The target was a DUF3368 domain-containing protein from Gammaproteobacteria.

Target sequence: MSKQLLISDANIIIDIAVAGLLEAMFSLDYEFGISDIQFSAELEGQHPELPAAGLKLIELQSKAINAASTLLENNTQLKVSIYDCLALSLAQQERCTLLTGDGKLKQLAISEGVTVRGTLWLMEQMLVVGAITVDEAAHAYSKMLDDGSRLPKNEIQKQLKIFRTKK

Starting minibinder sequence: MDFDKFAREIIKEFLKEYNRVQKRAKELGDEELVEEVTELFMELFFELVKFLSKLQEEIEKLEKQ

The predicted pose of the binder on its target:
Amino acid sequence: MSKQLLISDANIIIDIAVAGLLEAMFSLDYEFGISDIQFSAELEGQHPELPAAGLKLIELQSKAINAASTLLENNTQLKVSIYDCLALSLAQQERCTLLTGDGKLKQLAISEGVTVRGTLWLMEQMLVVGAITVDEAAHAYSKMLDDGSRLPKNEIQKQLKIFRTKK
Amino acid sequence: MDFDKFAREIIKEFLKEYNRVQKRAKELGDEELVEEVTELFMELFFELVKFLSKLQEEIEKLEKQ
């Protein structure tokens, strides 16, 4: 039975790694992918362990590189990065959901017809299957916020309250 | 060498250099330099991708002759 593939930007992967939740994330019934180009350029130097831990490296085809260049050129006002557009074009290539917490990339992806999920959705998936406890999720969110991640604090508290009452 | 693979390797190396230069600019603490590096590399990226796409098309035409 094949797992659903999710394409991630590098920032979500880094946030999960900082929070100590990589094992929990990779235990989910999903595959997590990033382009070979983006892994080599952004992650390999600091996180060479990610492919062995479960991160799928996916070949970004030349057509998708061209699409990313066009997306970037047509949307310079959004202040999205080269890497943001490479992640979006990979999600288009694979016809997959894009994981990102970046509001500008989310706007662009939605306008391109790509389904987007963020950090709270991913944390909810881990909570639902019991891969992390509510206390572990709260600690992870605290670490992400302390590290500078821009997360919706009211929605975090609402999520944690829901799972605390369910036990 | 497959030209498509060669073109992707060129893009990969370009992005590695972008990251190296950007990291150095950040270490110097010069916010104007960081912005200038970003703008320059974005412009170079557009032109590089256009050039490689055009070159690939021309090579494919010659291979069909």

All structures and binding effects described here were predicted by computation, not measured.

## Trial 1: K16H/F45H

In the starting binder, K16 hydrogen-bonded to target S40, and F45 lay against target S69, L72 and I82. Replacing both with histidine left the design far behind in the prediction. No reliable bound arrangement emerged, and the effects of the two replacements could not be separated.

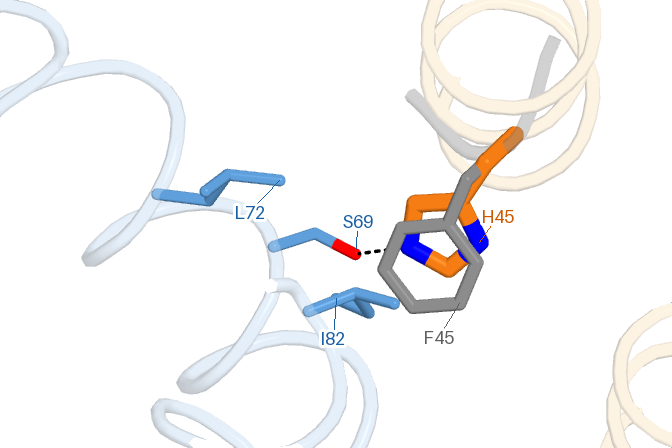
F45H near target S69, L72 and I82, with the old side chain in gray, the new one in orange and target residues in blue. The close-ups each come from a single predicted structure, whose polar contacts are dashed; some don't hold up in repeat predictions, and the text doesn't count them.

## Trial 2: F45M

F45M alone exchanged the ring on target S69, L72 and I82 for a flexible, nonpolar chain. The predicted effect was strongly negative. The binder could not be placed with confidence, suggesting that this site needed the shape of the ring as well as its hydrophobicity.

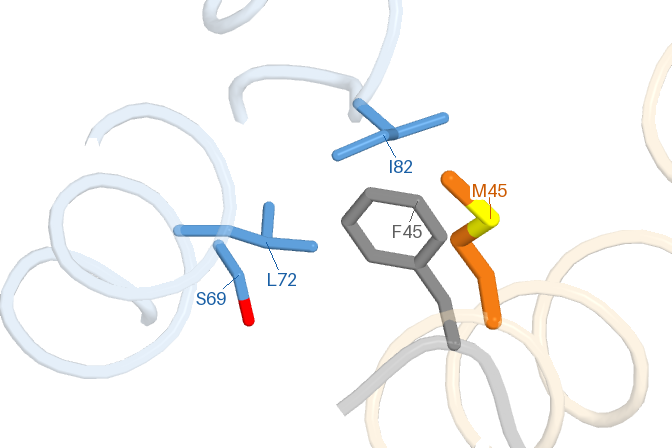
F45M beside target S69, L72 and I82.

## Trial 3: L15W

Binder L15, which touched target I82 and Y83 from the first helix, became tryptophan. The variant underperformed severely in silico. It gave no dependable complex, possibly because the rigid indole was too large for the space.

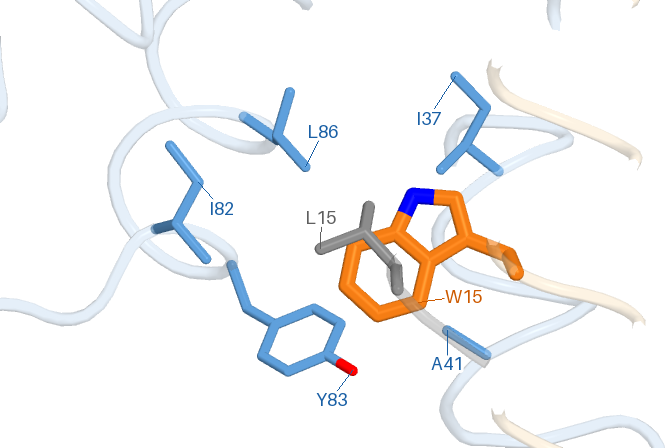
L15W among target I37, A41, I82, Y83 and L86.

## Trial 4: D4E/Q56E

Binder D4 hydrogen-bonded to target S62 near the like-charged target E59, while binder Q56 only grazed S62. Glutamate at both positions left the prediction essentially unchanged. E4 rested on target S62 and hydrogen-bonded to its side chain and backbone, whereas E56 made no lasting contact. The pair apparently preserved an existing interaction and was not kept.

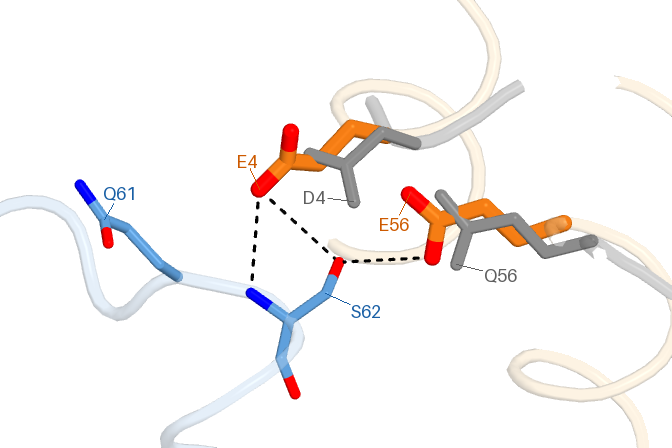
D4E/Q56E with target Q61 and S62.

## Trial 5: L15K/K16I

These replacements altered the leucine touching target I82 and Y83 and the lysine bonded to target S40. By the model, the variant was far less likely to bind. No convincing complex formed. Burying a charge at position 15 was a plausible cause, although K16I may have contributed.

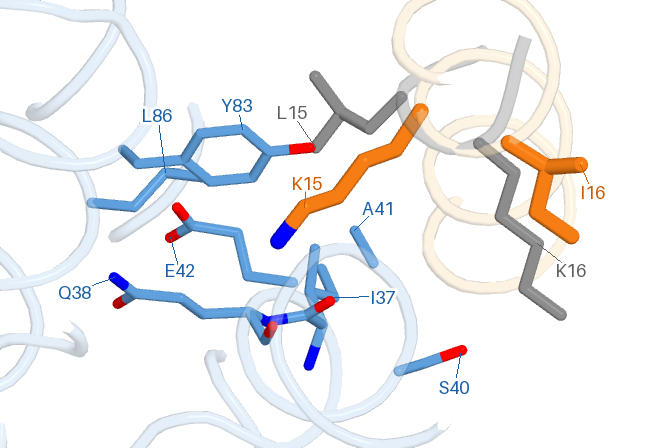
L15K/K16I overlaid on the earlier design's pose, near target I37, S40, A41, Y83 and L86.

## Trial 6: L15F/K50L

Phenylalanine replaced binder L15 against target I82 and Y83, and leucine replaced binder K50, the salt-bridge partner of target E73. The design was expected to be a weaker binder. F15 additionally reached target I37 and L86, but L50 had no stable contact, and hydrogen bonds from binder N19 to target Y83 and binder S53 to target N66 disappeared. The stiff ring may have shifted the helices, though this trial alone could not show that.

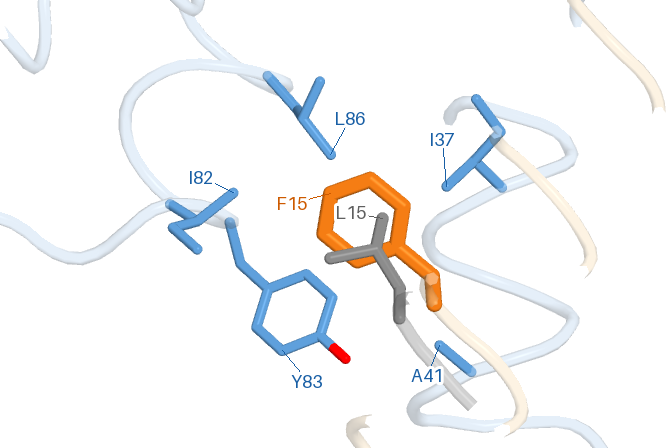
L15F among target I37, I82, Y83 and L86.

## Trial 7: F45Y

F45Y added a hydroxyl to the ring contacting target S69, L72 and I82. It came out far behind the current lead, still the starting design, in the prediction. Y45 hydrogen-bonded to target S69 and kept I82 but lost L72, while binder F46 took over from V49 in touching target S69. The new bond probably could not offset the disturbed nonpolar packing.

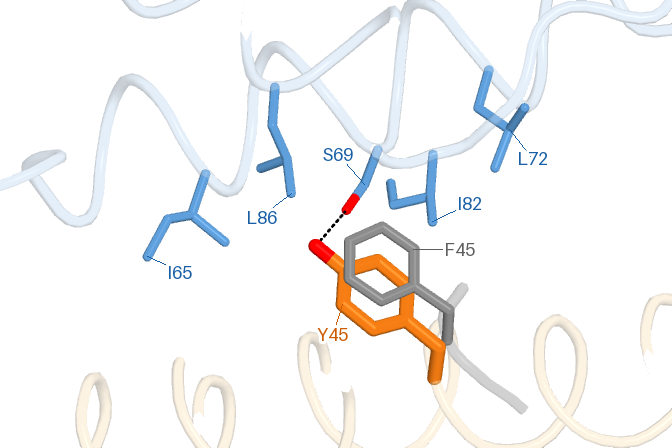
F45Y with target I65, S69, L72, I82 and L86.

## Trial 8: R8H

Binder R8, changed here to histidine, formed salt bridges with target D36 and E59 and also touched target Q61 and I65. The variant performed about equally in silico and was not retained. H8 hydrogen-bonded to target D36 and lay against D36, I37 and E59, while binder M42 lost target I82. The new contacts may have compensated for the missing salt bridges.

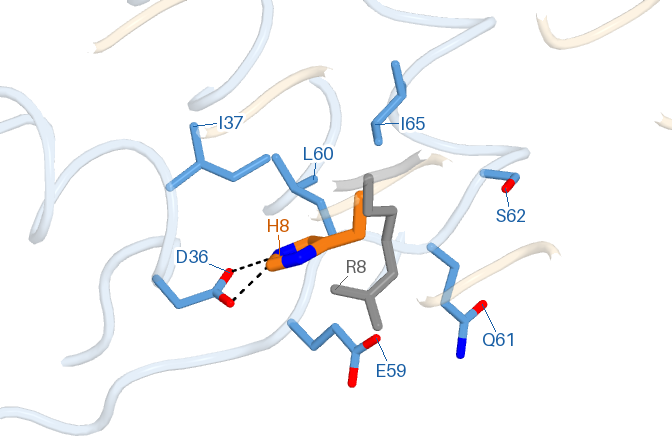
R8H near target D36, I37, E59, Q61 and I65.

## Trial 9: F41R

Arginine replaced binder F41, a second-helix residue in only marginal contact with target I82. The predicted effect was large and negative, and no bound position could be assigned reliably. So slight a contact did not explain this, but F41 may have supported the binder's own fold.

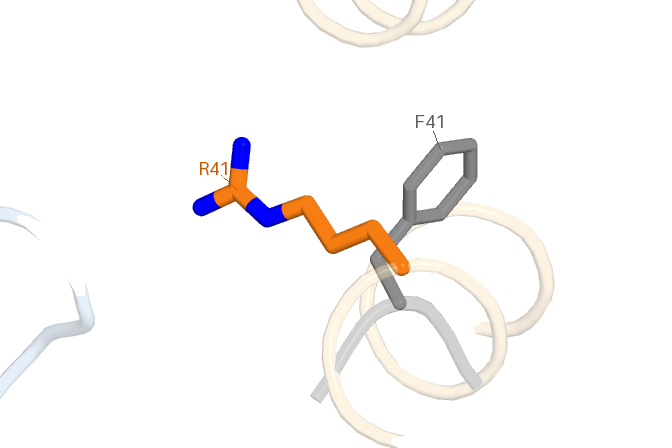
F41R, with no target residue close enough to be drawn.

## Trial 10: M42F/F45H

Binder M42 and F45 shared target L72 and I82, with F45 also meeting target S69. With phenylalanine and histidine in their places, the design underperformed greatly in silico. The complex was poorly defined, in keeping with the earlier losses of F45, and the role of M42F remained unknown.

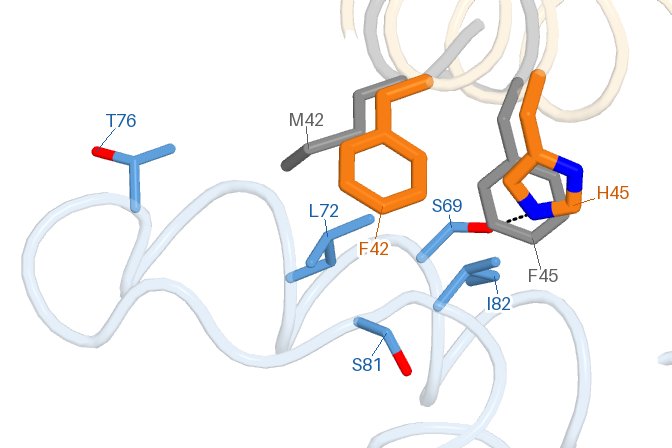
M42F/F45H beside target S69, L72, T76 and I82.

## Trial 11: R8K/F46Y

Two conservative replacements affected binder R8, salt-bridged to target D36 and E59, and binder F46, which covered target L72 and E73. The variant was less likely to bind, by the model. K8 kept both bridges, touched target I37 and I65, and hydrogen-bonded to the backbone of target L60. Y46 contacted target S69 and E73 but left L72. That loss was a possible cause, although neither replacement was isolated.

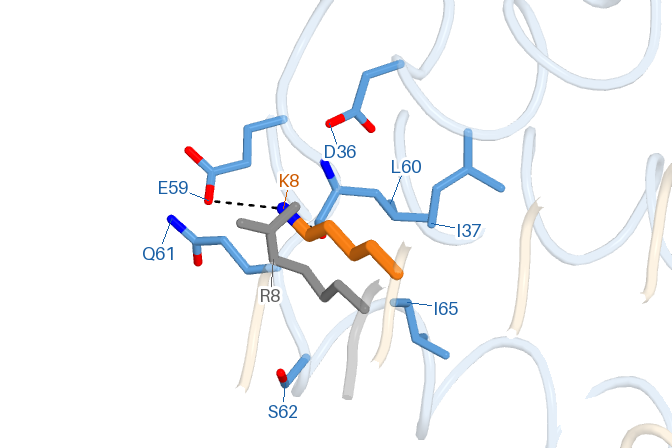
R8K with target D36, I37, E59, L60 and I65.

## Trial 12: K50L

On its own, K50L removed the salt bridge to target E73. The predicted effect was neutral, and the current lead stood. L50 made no persistent contact, so the bridge appeared dispensable. This pointed to L15F as the likelier liability in trial 6.

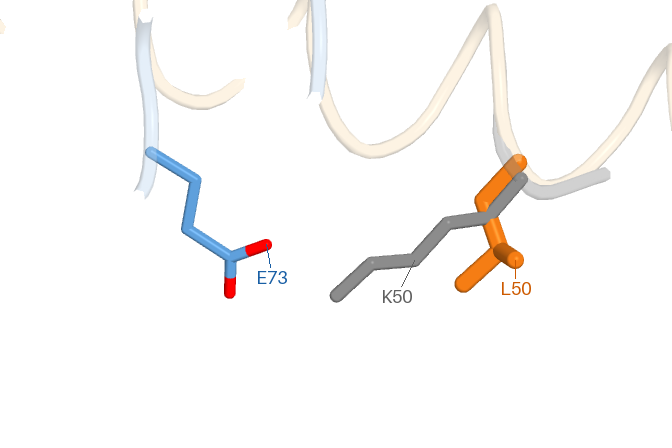
K50L opposite target E73.

## Trial 13: D4Q/I11F

Glutamine replaced binder D4, which bonded to target S62, and phenylalanine replaced binder I11, which sat on target I65. A much weaker binder was predicted. Q4 scarcely reached target S62, while F11 still met I65. The lost hydrogen bond, crowding by the ring, or both could have been responsible.

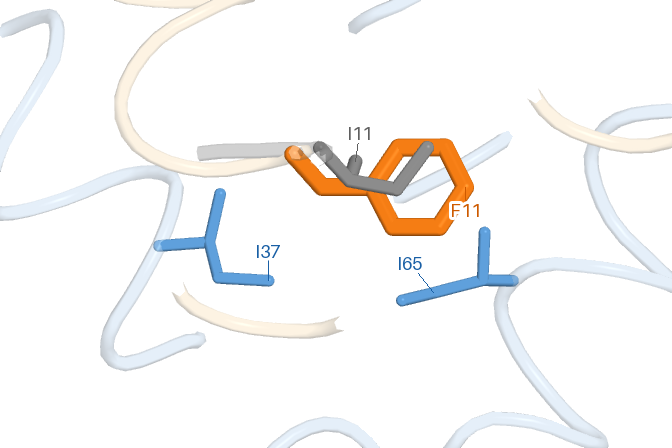
I11F next to target I37 and I65.

## Trial 14: L15M

Methionine took the place of binder L15 against target I82 and Y83. The variant outperformed the starting design in silico and became the current lead. M15 kept both contacts and extended to target I37 and L86. Binder Y18 gained contact with target I82 as binder M42 lost it. Because phenylalanine had reached the same residues, the advantage probably lay in a flexible, unbranched chain that filled the space without displacing its neighbors.

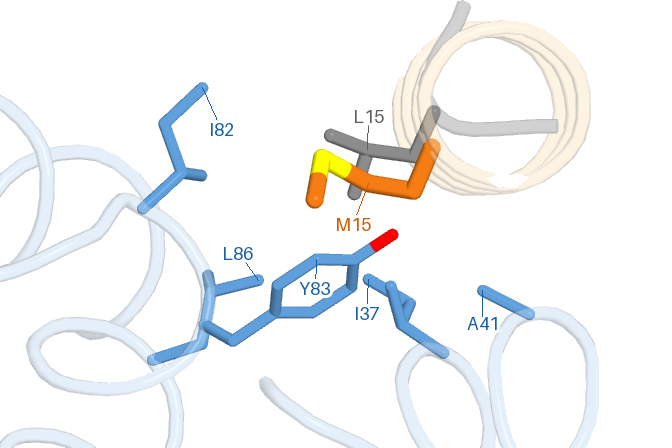
L15M among target I37, I82, Y83 and L86.

## Trial 15: M1F/I11V

In the L15M design, binder M1 had no regular target contact and I11 touched target I65. Changing them to phenylalanine and valine put the variant ahead in the prediction, and both replacements were carried forward. F1 remained unengaged, while V11 met target I37 as well as I65. Binder F3 gained contact with target S62, D4 bonded to that residue's backbone, and R8 settled against target D36, although R8 and N19 lost packing with target Q61 and A41, respectively. The smaller valine may have let the first helix seat differently, but its effect was not separated from that of M1F.

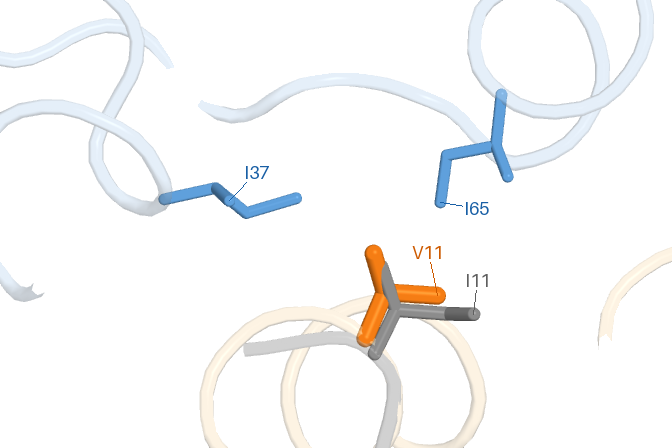
I11V next to target I37 and I65.

## Trial 16: Y18F/F45Q

Binder Y18, lying on target I82 and Y83, lost its hydroxyl, and F45, on target S69, L72 and I82, became glutamine. The design fell far behind the current lead in the prediction. No trustworthy complex resulted. Earlier trials made F45Q the likelier cause, leaving the effect of Y18F unresolved.

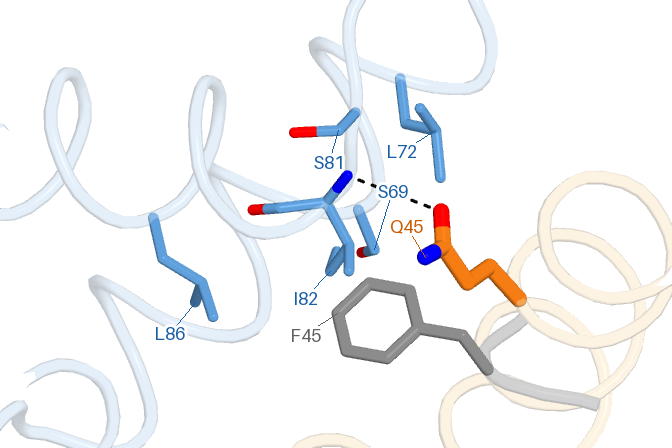
F45Q near target S69, L72, I82 and L86.

## Trial 17: F45K

F45K substituted a charged chain for the ring against target S69, L72 and I82. By the model, binding became much less likely. The binder found no well-defined position, presumably because lysine both lacked the ring and brought a charge into a largely nonpolar patch.

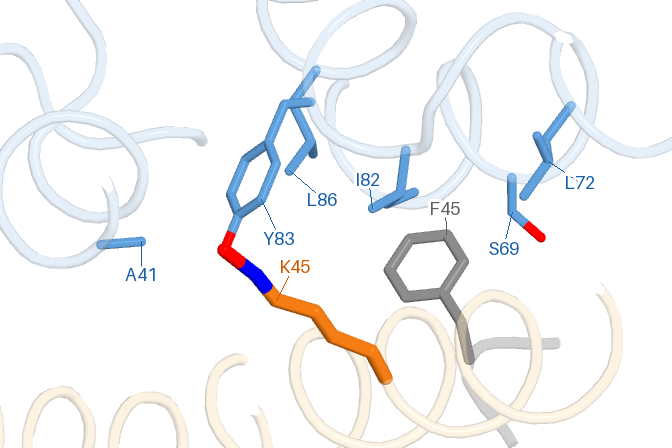
F45K with target S69, L72, I82, Y83 and L86.

## Trial 18: K16R/F46L

In the current lead, K16 rested on target S40 and A41, and F46 on target L72 and E73. With arginine and leucine there, the variant came out about level in the prediction and was not adopted. R16 hydrogen-bonded to target S40 and formed a salt bridge with target E44. L46 touched target S69, L72 and E73, and binder M42 regained target I82. These added contacts brought no evident benefit, perhaps because water competed for the polar ones.

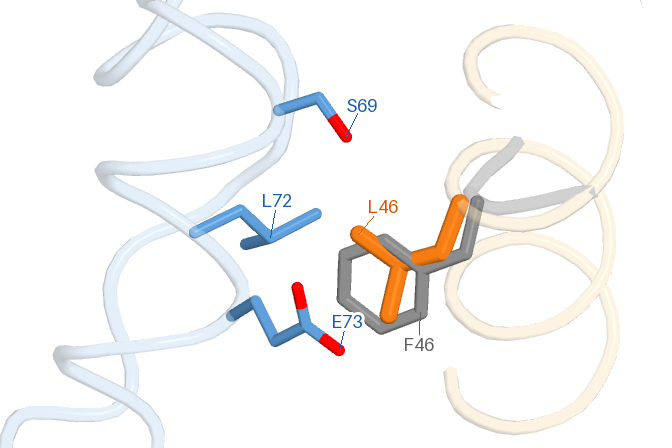
F46L beside target S69, L72 and E73.

## Trial 19: F46L

F46L alone removed the ring lying over target L72 and E73. Predicted binding was about the same, and the current lead was kept. L46 preserved both contacts and added target S69, suggesting that a nonpolar side chain sufficed here without being aromatic.

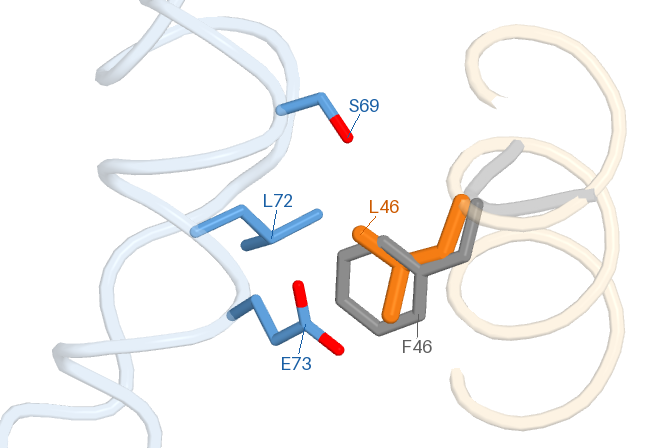
F46L with target S69, L72 and E73.

## Final design and target preferences

The best design came from trial 15 and carried M1F/I11V/L15M. It was expected to be a far stronger binder than the start, and its interface was predicted with confidence.

Final sequence: FDFDKFAREIVKEFMKEYNRVQKRAKELGDEELVEEVTELFMELFFELVKFLSKLQEEIEKLEKQ

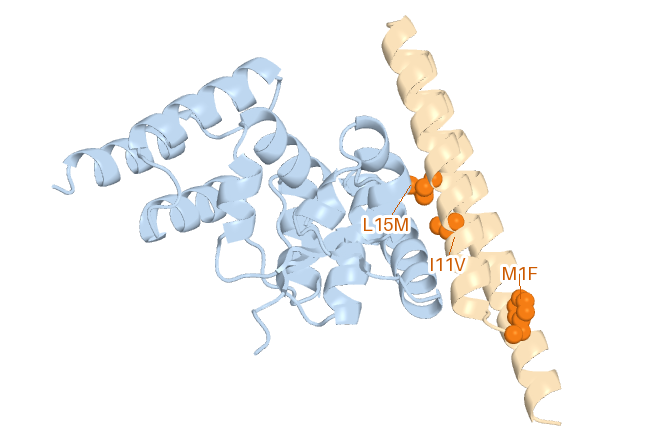
The final complex, with the target in pale blue, the binder in pale orange and the M1F/I11V/L15M side chains as orange spheres.

The predictions favored a closely fitted nonpolar center built on binder positions 15 and 45. Position 45 needed phenylalanine against target S69, L72 and I82, as every variant lacking it fell far behind. Position 15 did best with flexible methionine among target I37, I82, Y83 and L86. Valine at 11, tested only alongside M1F, suited target I37 and I65, while position 46 accepted either phenylalanine or leucine on target L72. Binder Y18, M42 and V49 extended this packing but were not tested singly.

Around the center, binder D4 bonded to target S62, R8 to target D36 and E59, K12 to target D36, and N19 to target A41 and Y83. The polar positions tested were more forgiving: variants with glutamate at 4, histidine at 8, arginine at 16 or leucine at 50 held level, so gaining or losing a salt bridge was a poor guide to the outcome. The predictions argued against replacing F45, placing a bulky ring at 15 or putting arginine at 41. Less certainly, because the evidence came from paired replacements, they also disfavored a charge at 15, a ring at 11 and tyrosine at 46.